Student: The target is a DUF4157 domain-containing protein from Actinomycetes, possibly just one domain of it. Its sequence is: MTAAARLKWCANWANGSTALGFAIARVGGAHVADGPRGLYLAGGYRFGFPIAGAFTVGNVLISRSDWDRLQQEDPDLITHEEQHSWQYVVCGGLPFLPLYGAALAWSWVRTGDFASRNVFERNAGLAMGGYRERSVRSLGTALRSLRTGNTA

The starting design is a 93-residue minibinder: GLSPEEREEYDALVEELDREIDAIEKKYGGDIFSLEKRLDLWILFRKYMEKLEPYYEAEDDPYDSGSDLFRYLALKIADIMIAAARAELARQQ

Predicted complex (target, then binder):
């Protein structure tokens, strides 16, 4: 385990977010196991909220599904959720939650989608596939905008 | 890449960090709700964020722990949380 992973572990225990993650997992009946890089993988979460395949609280990654199955279906999922663990660190723990809620609301207002303009979700996705995102919003979109007079 | 000397220094710092983590865990017996434990963990975090800065490229971390912005924010948050914890401990006395 790297020094960076050790420091993230320290910060998210210190700020209380990992303790909250364990409490949430326990309330939801999830089974918590050790994960890579000081993360904790909680599978079998009973509740449907949040509406997501997985969610992160501190160093605890929580899902309704089994994590072995999730990793087979999406090998990048743990990496994506780990970026949220780092976001807890830089936001000082639980203050991340209202900031994330504001980012959700902003994205929904601008696009009707909770993720498309959410800075935290873009950060987590950009870290994993940054140049793919640039390629998708390429010259073809700009060319159509010029021809129609629209800006999107 | 690190030079052989830098790698030795980095490995020594990681071992030191592990010993300090183990000492904190032993001191508090796994009690994570203690304000004193959280303060010790924040101080430890701050200390090694600074000590490891010259070697952070050796982490080969694809996330952002090597980003100047993330490191700046992490240190600022640590300072705020240390100050807040110290103020609360003083109030309890």
């Amino acid at each position: 385990m790297t020094a960076a992973a050790r420091l993230k572990w320290c910060a998210n225990w210190a700020n209380g977010s990992t303790a909250l993650g364990f409490a949430i997992a326990r309330v939801g009946g999830a089974h918590v196991a050790d994960g890579p890089r000081g993360l904790y993988l909680a599978g079998g979460y009973r509740f449907g909220f949040p509406i997501a395949g997985a969610f992160t609280v501190g160093n605890v990654l929580i899902s309704r599904s089994d994590w072995d199955r999730l990793q087979q279906e999406d090998p990048d999922l743990i990496t994506h959720e780990e970026q949220h663990s780092w976001q807890y660190v830089v936001c000082g723990g639980l203050p991340f939650l209202p900031l994330y809620g504001a980012a959700l609301a902003w994205s929904w207002v601008r696009t009707g989608d909770f993720a498309s303009r959410n800075v935290f979700e873009r950060n987590a996705g950009l870290a994993m596939g940054g140049y793919r995102e640039r390629s998708v919003r390429s010259l073809g979109t700009a060319l159509r905008s010029l021809r129609t007079g629209n800006t999107a | 890449g690190l030079s052989p000397e830098e790698r030795e220094e980095y490995d020594a710092l990681v071992e030191e960090l592990d010993r300090e983590i183990d000492a904190i865990e032993k001191k508090y017996g796994g009690d994570i709700f203690s304000l004193e434990k959280r303060l010790d963990l924040w101080i430890l975090f701050r200390k090694y964020m600074e000590k490891l800065e010259p070697y952070y490229e050796a982490e080969d971390d694809p996330y952002d722990s090597g980003s100047d912005l993330f490191r700046y924010l992490a240190l600022k948050i640590a300072d705020i949380m240390i100050a807040a914890a110290r103020a609360e401990l003083a109030r309890q006395q």

What is the site like?

Tutor: It is mostly helical and largely nonpolar, including target Ala3, Leu7, Trp9, Cys10, Trp13, Ala14, Trp86 and Val90, with a positive charge at Arg6. Every structure and change in binding we discuss is computed, not measured. Each candidate is built from, and compared with, the incumbent, the best design so far.

Student: Binder Leu17, in helix 1, rests against target Ala3, Arg6 and Leu7, and binder Phe45, in helix 2, against target Leu7, Ala11 and Val89. Would p.Leu17Asn + p.Phe45Ile help or hurt the interaction?

Tutor: Hurt, and badly, by prediction. The binder cannot be placed on the target with confidence. Making one side chain polar and shrinking the other probably undermines the nonpolar cover of target Leu7, though their effects cannot be separated.

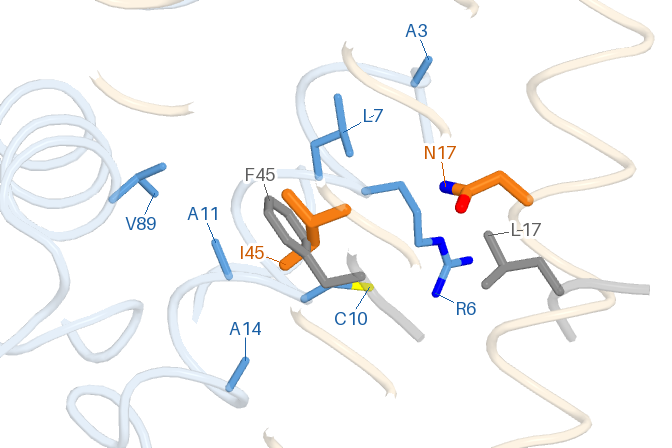
Binder p.Leu17Asn + p.Phe45Ile near target Ala3, Arg6, Leu7, Ala11 and Val89, with old side chains gray, new ones orange and target residues blue. Dashes in these pictures mark polar contacts in a single prediction; the description keeps to bonds found in a majority of the models.

Student: Glu59, in a binder loop, touches target Ala3 and Ala4 and hydrogen-bonds to target Thr2 and the Ala4 backbone. Does p.Glu59Arg sacrifice binding strength?

Tutor: No, predicted strength is about preserved, and the incumbent stays. Arginine finds no lasting contact, which suggests the glutamate's bonds add little here.

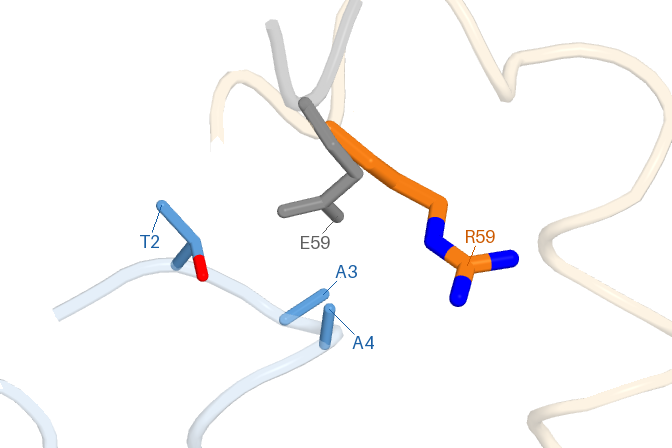
Binder p.Glu59Arg beside target Thr2, Ala3 and Ala4.

Student: Binder Tyr10, in helix 1, only grazes target Ala3. True or false: p.Tyr10Phe would cost some binding.

Tutor: False; it gains predicted binding and becomes the incumbent. Phe10 settles against target Ala3, although binder Tyr48 and Leu52 lose contacts and Glu59 loses its bond to target Thr2. A ring without the polar hydroxyl plausibly suits alanine's methyl group better.

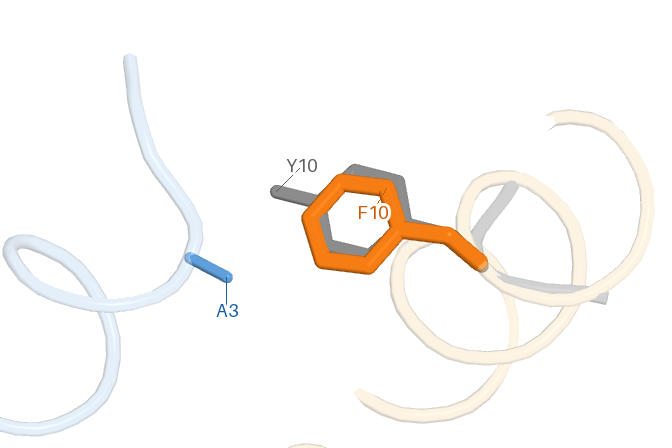
Binder p.Tyr10Phe beside target Ala3.

Student: Binder Phe10 now meets target Ala3, while Ile32, in a binder loop, lies against target Trp13 and Ala19. Is p.Phe10Met + p.Ile32Pro a gain, a loss or neutral?

Tutor: A large predicted loss. Met10 scarcely reaches target Ala3, and Pro32 keeps no stable contact. Both lose nonpolar packing, and proline may also distort the loop, but neither can be blamed alone.

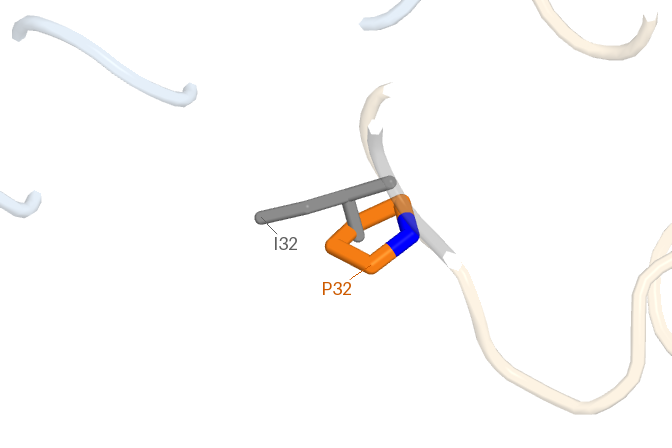
Binder p.Ile32Pro, with the old binder laid onto the new pose and no target residue close enough to draw.

Student: Binder Arg38, in helix 2, touches target Ala14 and hydrogen-bonds to its backbone. Binder Tyr63, in a loop, leans on target Gln83 and Trp86. With p.Arg38Val + p.Tyr63Asn, would the binder hold on more firmly?

Tutor: No, it is expected to hold far less firmly. No reliable bound arrangement emerges, so I can only infer that the shorter side chains fail to reach one or both patches.

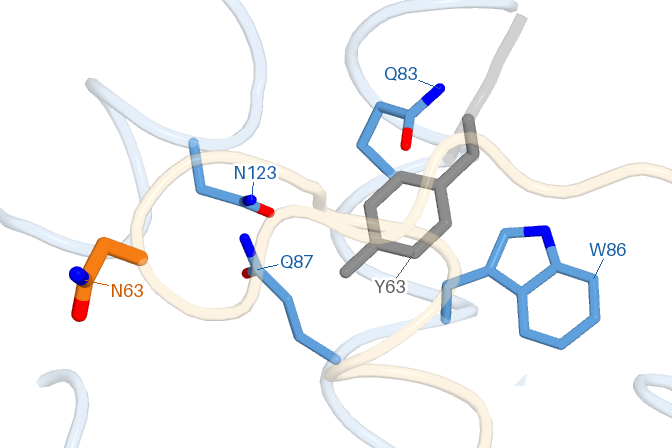
Binder p.Tyr63Asn, laid onto the earlier design's pose, near target Gln83, Trp86, Gln87 and Asn123.

Student: Binder Glu25, in helix 1, contacts target Trp9, while Asp64, in a binder loop, has no steady partner. Would p.Glu25Lys + p.Asp64Trp help or hurt?

Tutor: Help, the prediction says, and both mutations join Phe10 in the incumbent. Lys25 still meets target Trp9, and Trp64 covers target Ala3, Ala4 and Leu7. The pose shifts, bringing binder Phe33 onto target Ala19 and taking binder Leu73 off target Val90. Burying a nonpolar patch under the broad indole ring is a likely reason, but the lysine may contribute too.

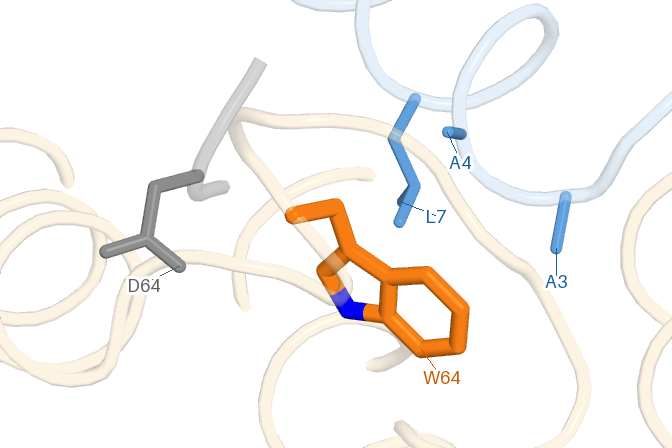
Binder p.Asp64Trp near target Ala3, Ala4 and Leu7, with the old binder laid onto the new pose.

Student: Binder Ile77, in helix 3, just brushes target Val90. Does p.Ile77Phe sacrifice strength?

Tutor: No, modelled strength is about the same, so the incumbent stands. The ring reaches target Gly92, which, lacking a side chain, probably offers little to bury.

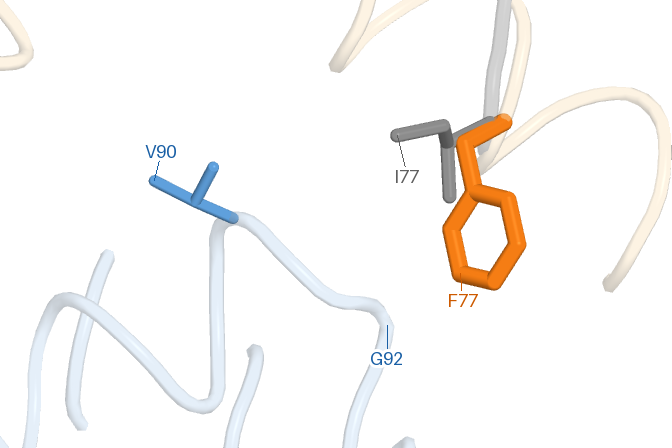
Binder p.Ile77Phe beside target Val90 and Gly92.

Student: Neither binder Ser65, in a loop, nor Met81, in helix 3, steadily touches the target. True or false: p.Ser65Ala + p.Met81Leu would cost some binding.

Tutor: True, predicted binding is lost. Leu81 only skims target Gly92, while binder Tyr63 loses its hydrogen bond to target Gln83 and binder Trp64 leaves target Ala3. The cause may be indirect, perhaps a change in loop shape.

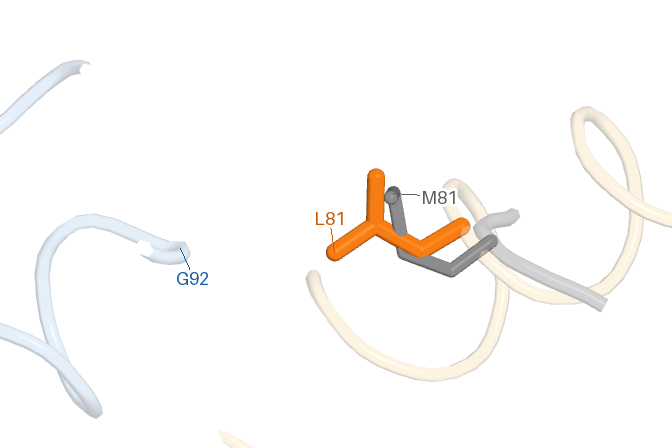
Binder p.Met81Leu beside target Gly92.

Student: Binder Trp42, in helix 2, sits against target Ala14 and Asn15 and hydrogen-bonds to the Ala14 backbone. How would you label p.Trp42Met: gain, loss or neutral?

Tutor: Neutral, as computed, and it is not kept. Met42 retains only the packing against target Ala14. Binder Arg38 gains a hydrogen bond to the backbone of target Asn15, which may compensate.

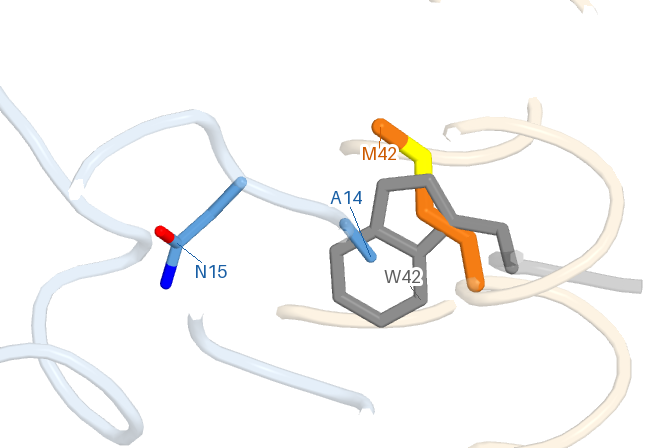
Binder p.Trp42Met beside target Ala14 and Asn15.

Student: Binder Asp22, in helix 1, has no regular contact with the target. Would p.Asp22Glu give a firmer hold?

Tutor: No, the expected hold is about as firm as before, and Asp22 stays. Glutamate has the same charge and finds no partner either, presumably leaving the interface much as it is.

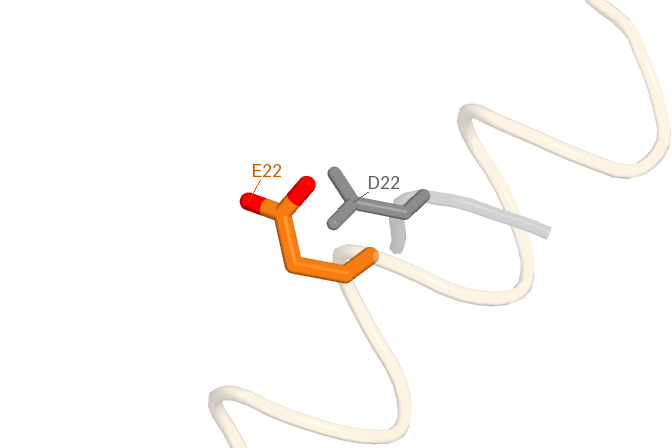
Binder p.Asp22Glu, with no target residue near enough to draw.

Student: Binder Leu41, in helix 2, nestles among target Cys10, Trp13 and Ala14. Would p.Leu41Val help or hurt?

Tutor: It is predicted to hurt. Valine keeps target Cys10 and Ala14 but loses Trp13. One carbon shorter, it seems unable to span the whole patch.

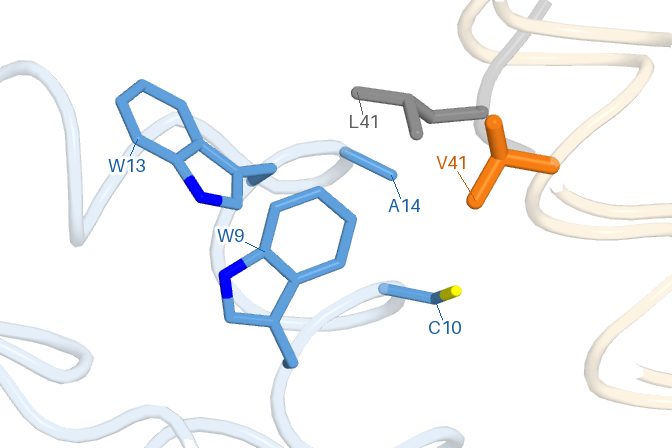
Binder p.Leu41Val among target Trp9, Cys10, Trp13 and Ala14.

Student: Binder Tyr56, in a loop, makes no lasting contact, and binder Ile77 still grazes target Val90. Does p.Tyr56Lys + p.Ile77Thr sacrifice strength?

Tutor: No, computed strength is roughly preserved, and the incumbent remains. Thr77 hydrogen-bonds to the backbone of target Val90, but binder Leu41 and Phe45 come off target Cys10. Gains and losses may simply cancel.

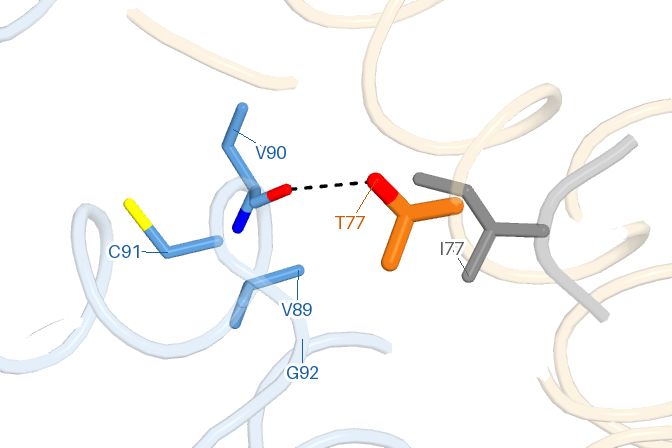
Binder p.Ile77Thr near target Val89, Val90, Cys91 and Gly92.

Student: Binder Asp22 has no target partner, and binder Ile32 touches target Trp13 and Ala19. True or false: p.Asp22Glu + p.Ile32Leu would cost some binding.

Tutor: False; predicted binding is retained, without displacing the incumbent. Leu32 gives up target Ala19 but keeps Trp13, suggesting that the tryptophan is the more useful partner for this position.

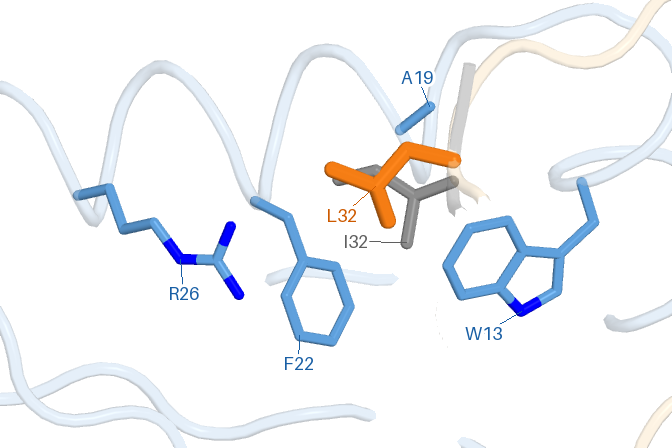
Binder p.Ile32Leu near target Trp13, Ala19, Phe22 and Arg26.

Student: Binder Leu41 contacts target Cys10, Trp13 and Ala14. Binder Glu59 now touches target Thr2 and Ala3 and hydrogen-bonds to the target backbone at Ala3 and Ala4. Is p.Leu41Tyr + p.Glu59Leu a gain, a loss or neutral?

Tutor: A modelled loss. Tyr41 keeps leucine's partners and adds target Trp9, while Leu59 touches only target Ala3 and makes neither hydrogen bond. Since arginine is tolerated at 59, tyrosine's bulk or hydroxyl is a suspect, but that comparison comes from the starting design and settles nothing here.

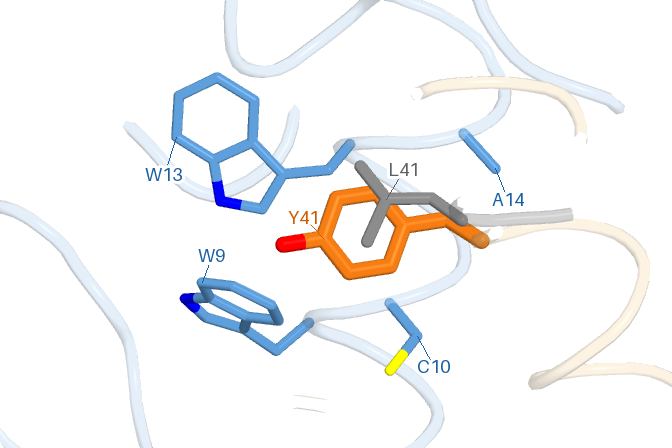
Binder p.Leu41Tyr among target Trp9, Cys10, Trp13 and Ala14.

Student: In binder helix 2, Leu44 meets target Cys10, and Tyr48 hardly reaches target Leu7. With p.Leu44Phe + p.Tyr48Ile, would the binder hold more firmly?

Tutor: No, far less firmly, by prediction. Both new side chains touch target Cys10, and Ile48 also rests on target Leu7. Yet binder Asp18 loses its packing against target Arg6, and binder Ile21 leaves target Cys10. The reshaped helix 2 surface may disturb how helix 1 sits, though the contacts do not fully explain so large a drop.

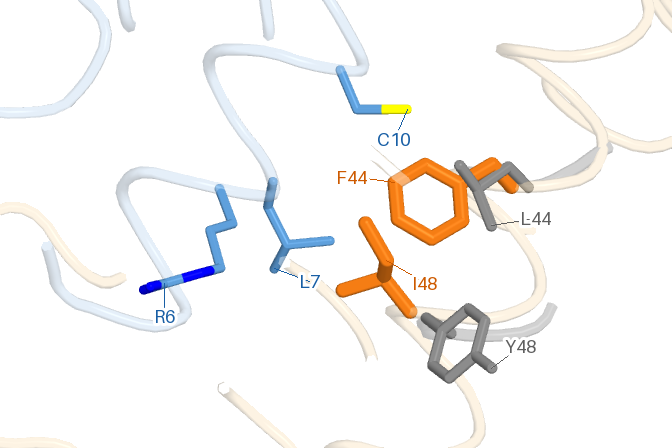
Binder p.Leu44Phe + p.Tyr48Ile near target Arg6, Leu7 and Cys10.

Student: Take binder Leu41 again, against target Cys10, Trp13 and Ala14. Would p.Leu41Lys help or hurt?

Tutor: Hurt, as modelled. Lysine lies along target Trp9 and Trp13 but leaves Cys10 and Ala14, and binder Ile32 and Phe33 come off target Ala19. A charged, flexible chain probably fits this nonpolar patch less well than leucine does.

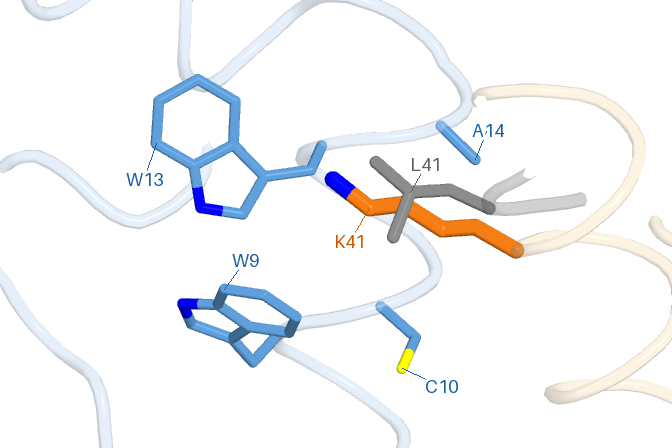
Binder p.Leu41Lys among target Trp9, Cys10, Trp13 and Ala14.

Student: Which design comes out best overall?

Tutor: The incumbent carrying p.Tyr10Phe + p.Glu25Lys + p.Asp64Trp. It is predicted to bind far better than the start, with a confidently modelled interface. Its sequence is: GLSPEEREEFDALVEELDREIDAIKKKYGGDIFSLEKRLDLWILFRKYMEKLEPYYEAEDDPYWSGSDLFRYLALKIADIMIAAARAELARQQ

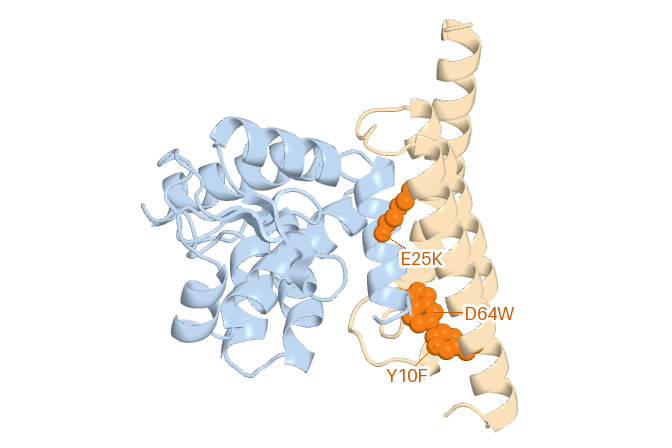
The whole final complex, with the target pale blue, the binder pale orange and the side chains changed by p.Tyr10Phe + p.Glu25Lys + p.Asp64Trp as orange spheres.

Student: So what does this target want from a binder?

Tutor: The predictions favor broad, well-fitted nonpolar cover. Binder Phe10 and Trp64 put aromatic rings over target Ala3, and binder Trp64, Phe45 and Met49 surround target Leu7. Binder Ile21, Leu41 and Leu44 gather around target Cys10, while binder Tyr63 and Phe70 cover target Trp86 and Val90. Binder Lys25, favored together with Trp64, lies on target Trp9, and binder Asp18 forms a salt bridge with target Arg6, though no candidate tests that bridge directly.

Fit appears to matter more than added contact. The predictions favor leucine at binder position 41 over a shorter or charged residue, and accept isoleucine or leucine at 32. Binder positions 22, 42 and 77 tolerate the changes tried, and 59 tolerates arginine in the starting design.

The remaining warnings come from paired mutations, so the blame is shared. In the binder, the predictions disfavor a polar 17 with a smaller 45, methionine at 10 with proline at 32, shortening both 38 and 63, tyrosine at 41 with leucine at 59, and phenylalanine at 44 with isoleucine at 48. They also disfavor alanine at 65 with leucine at 81, so even residues without steady target contacts are not automatically free to change.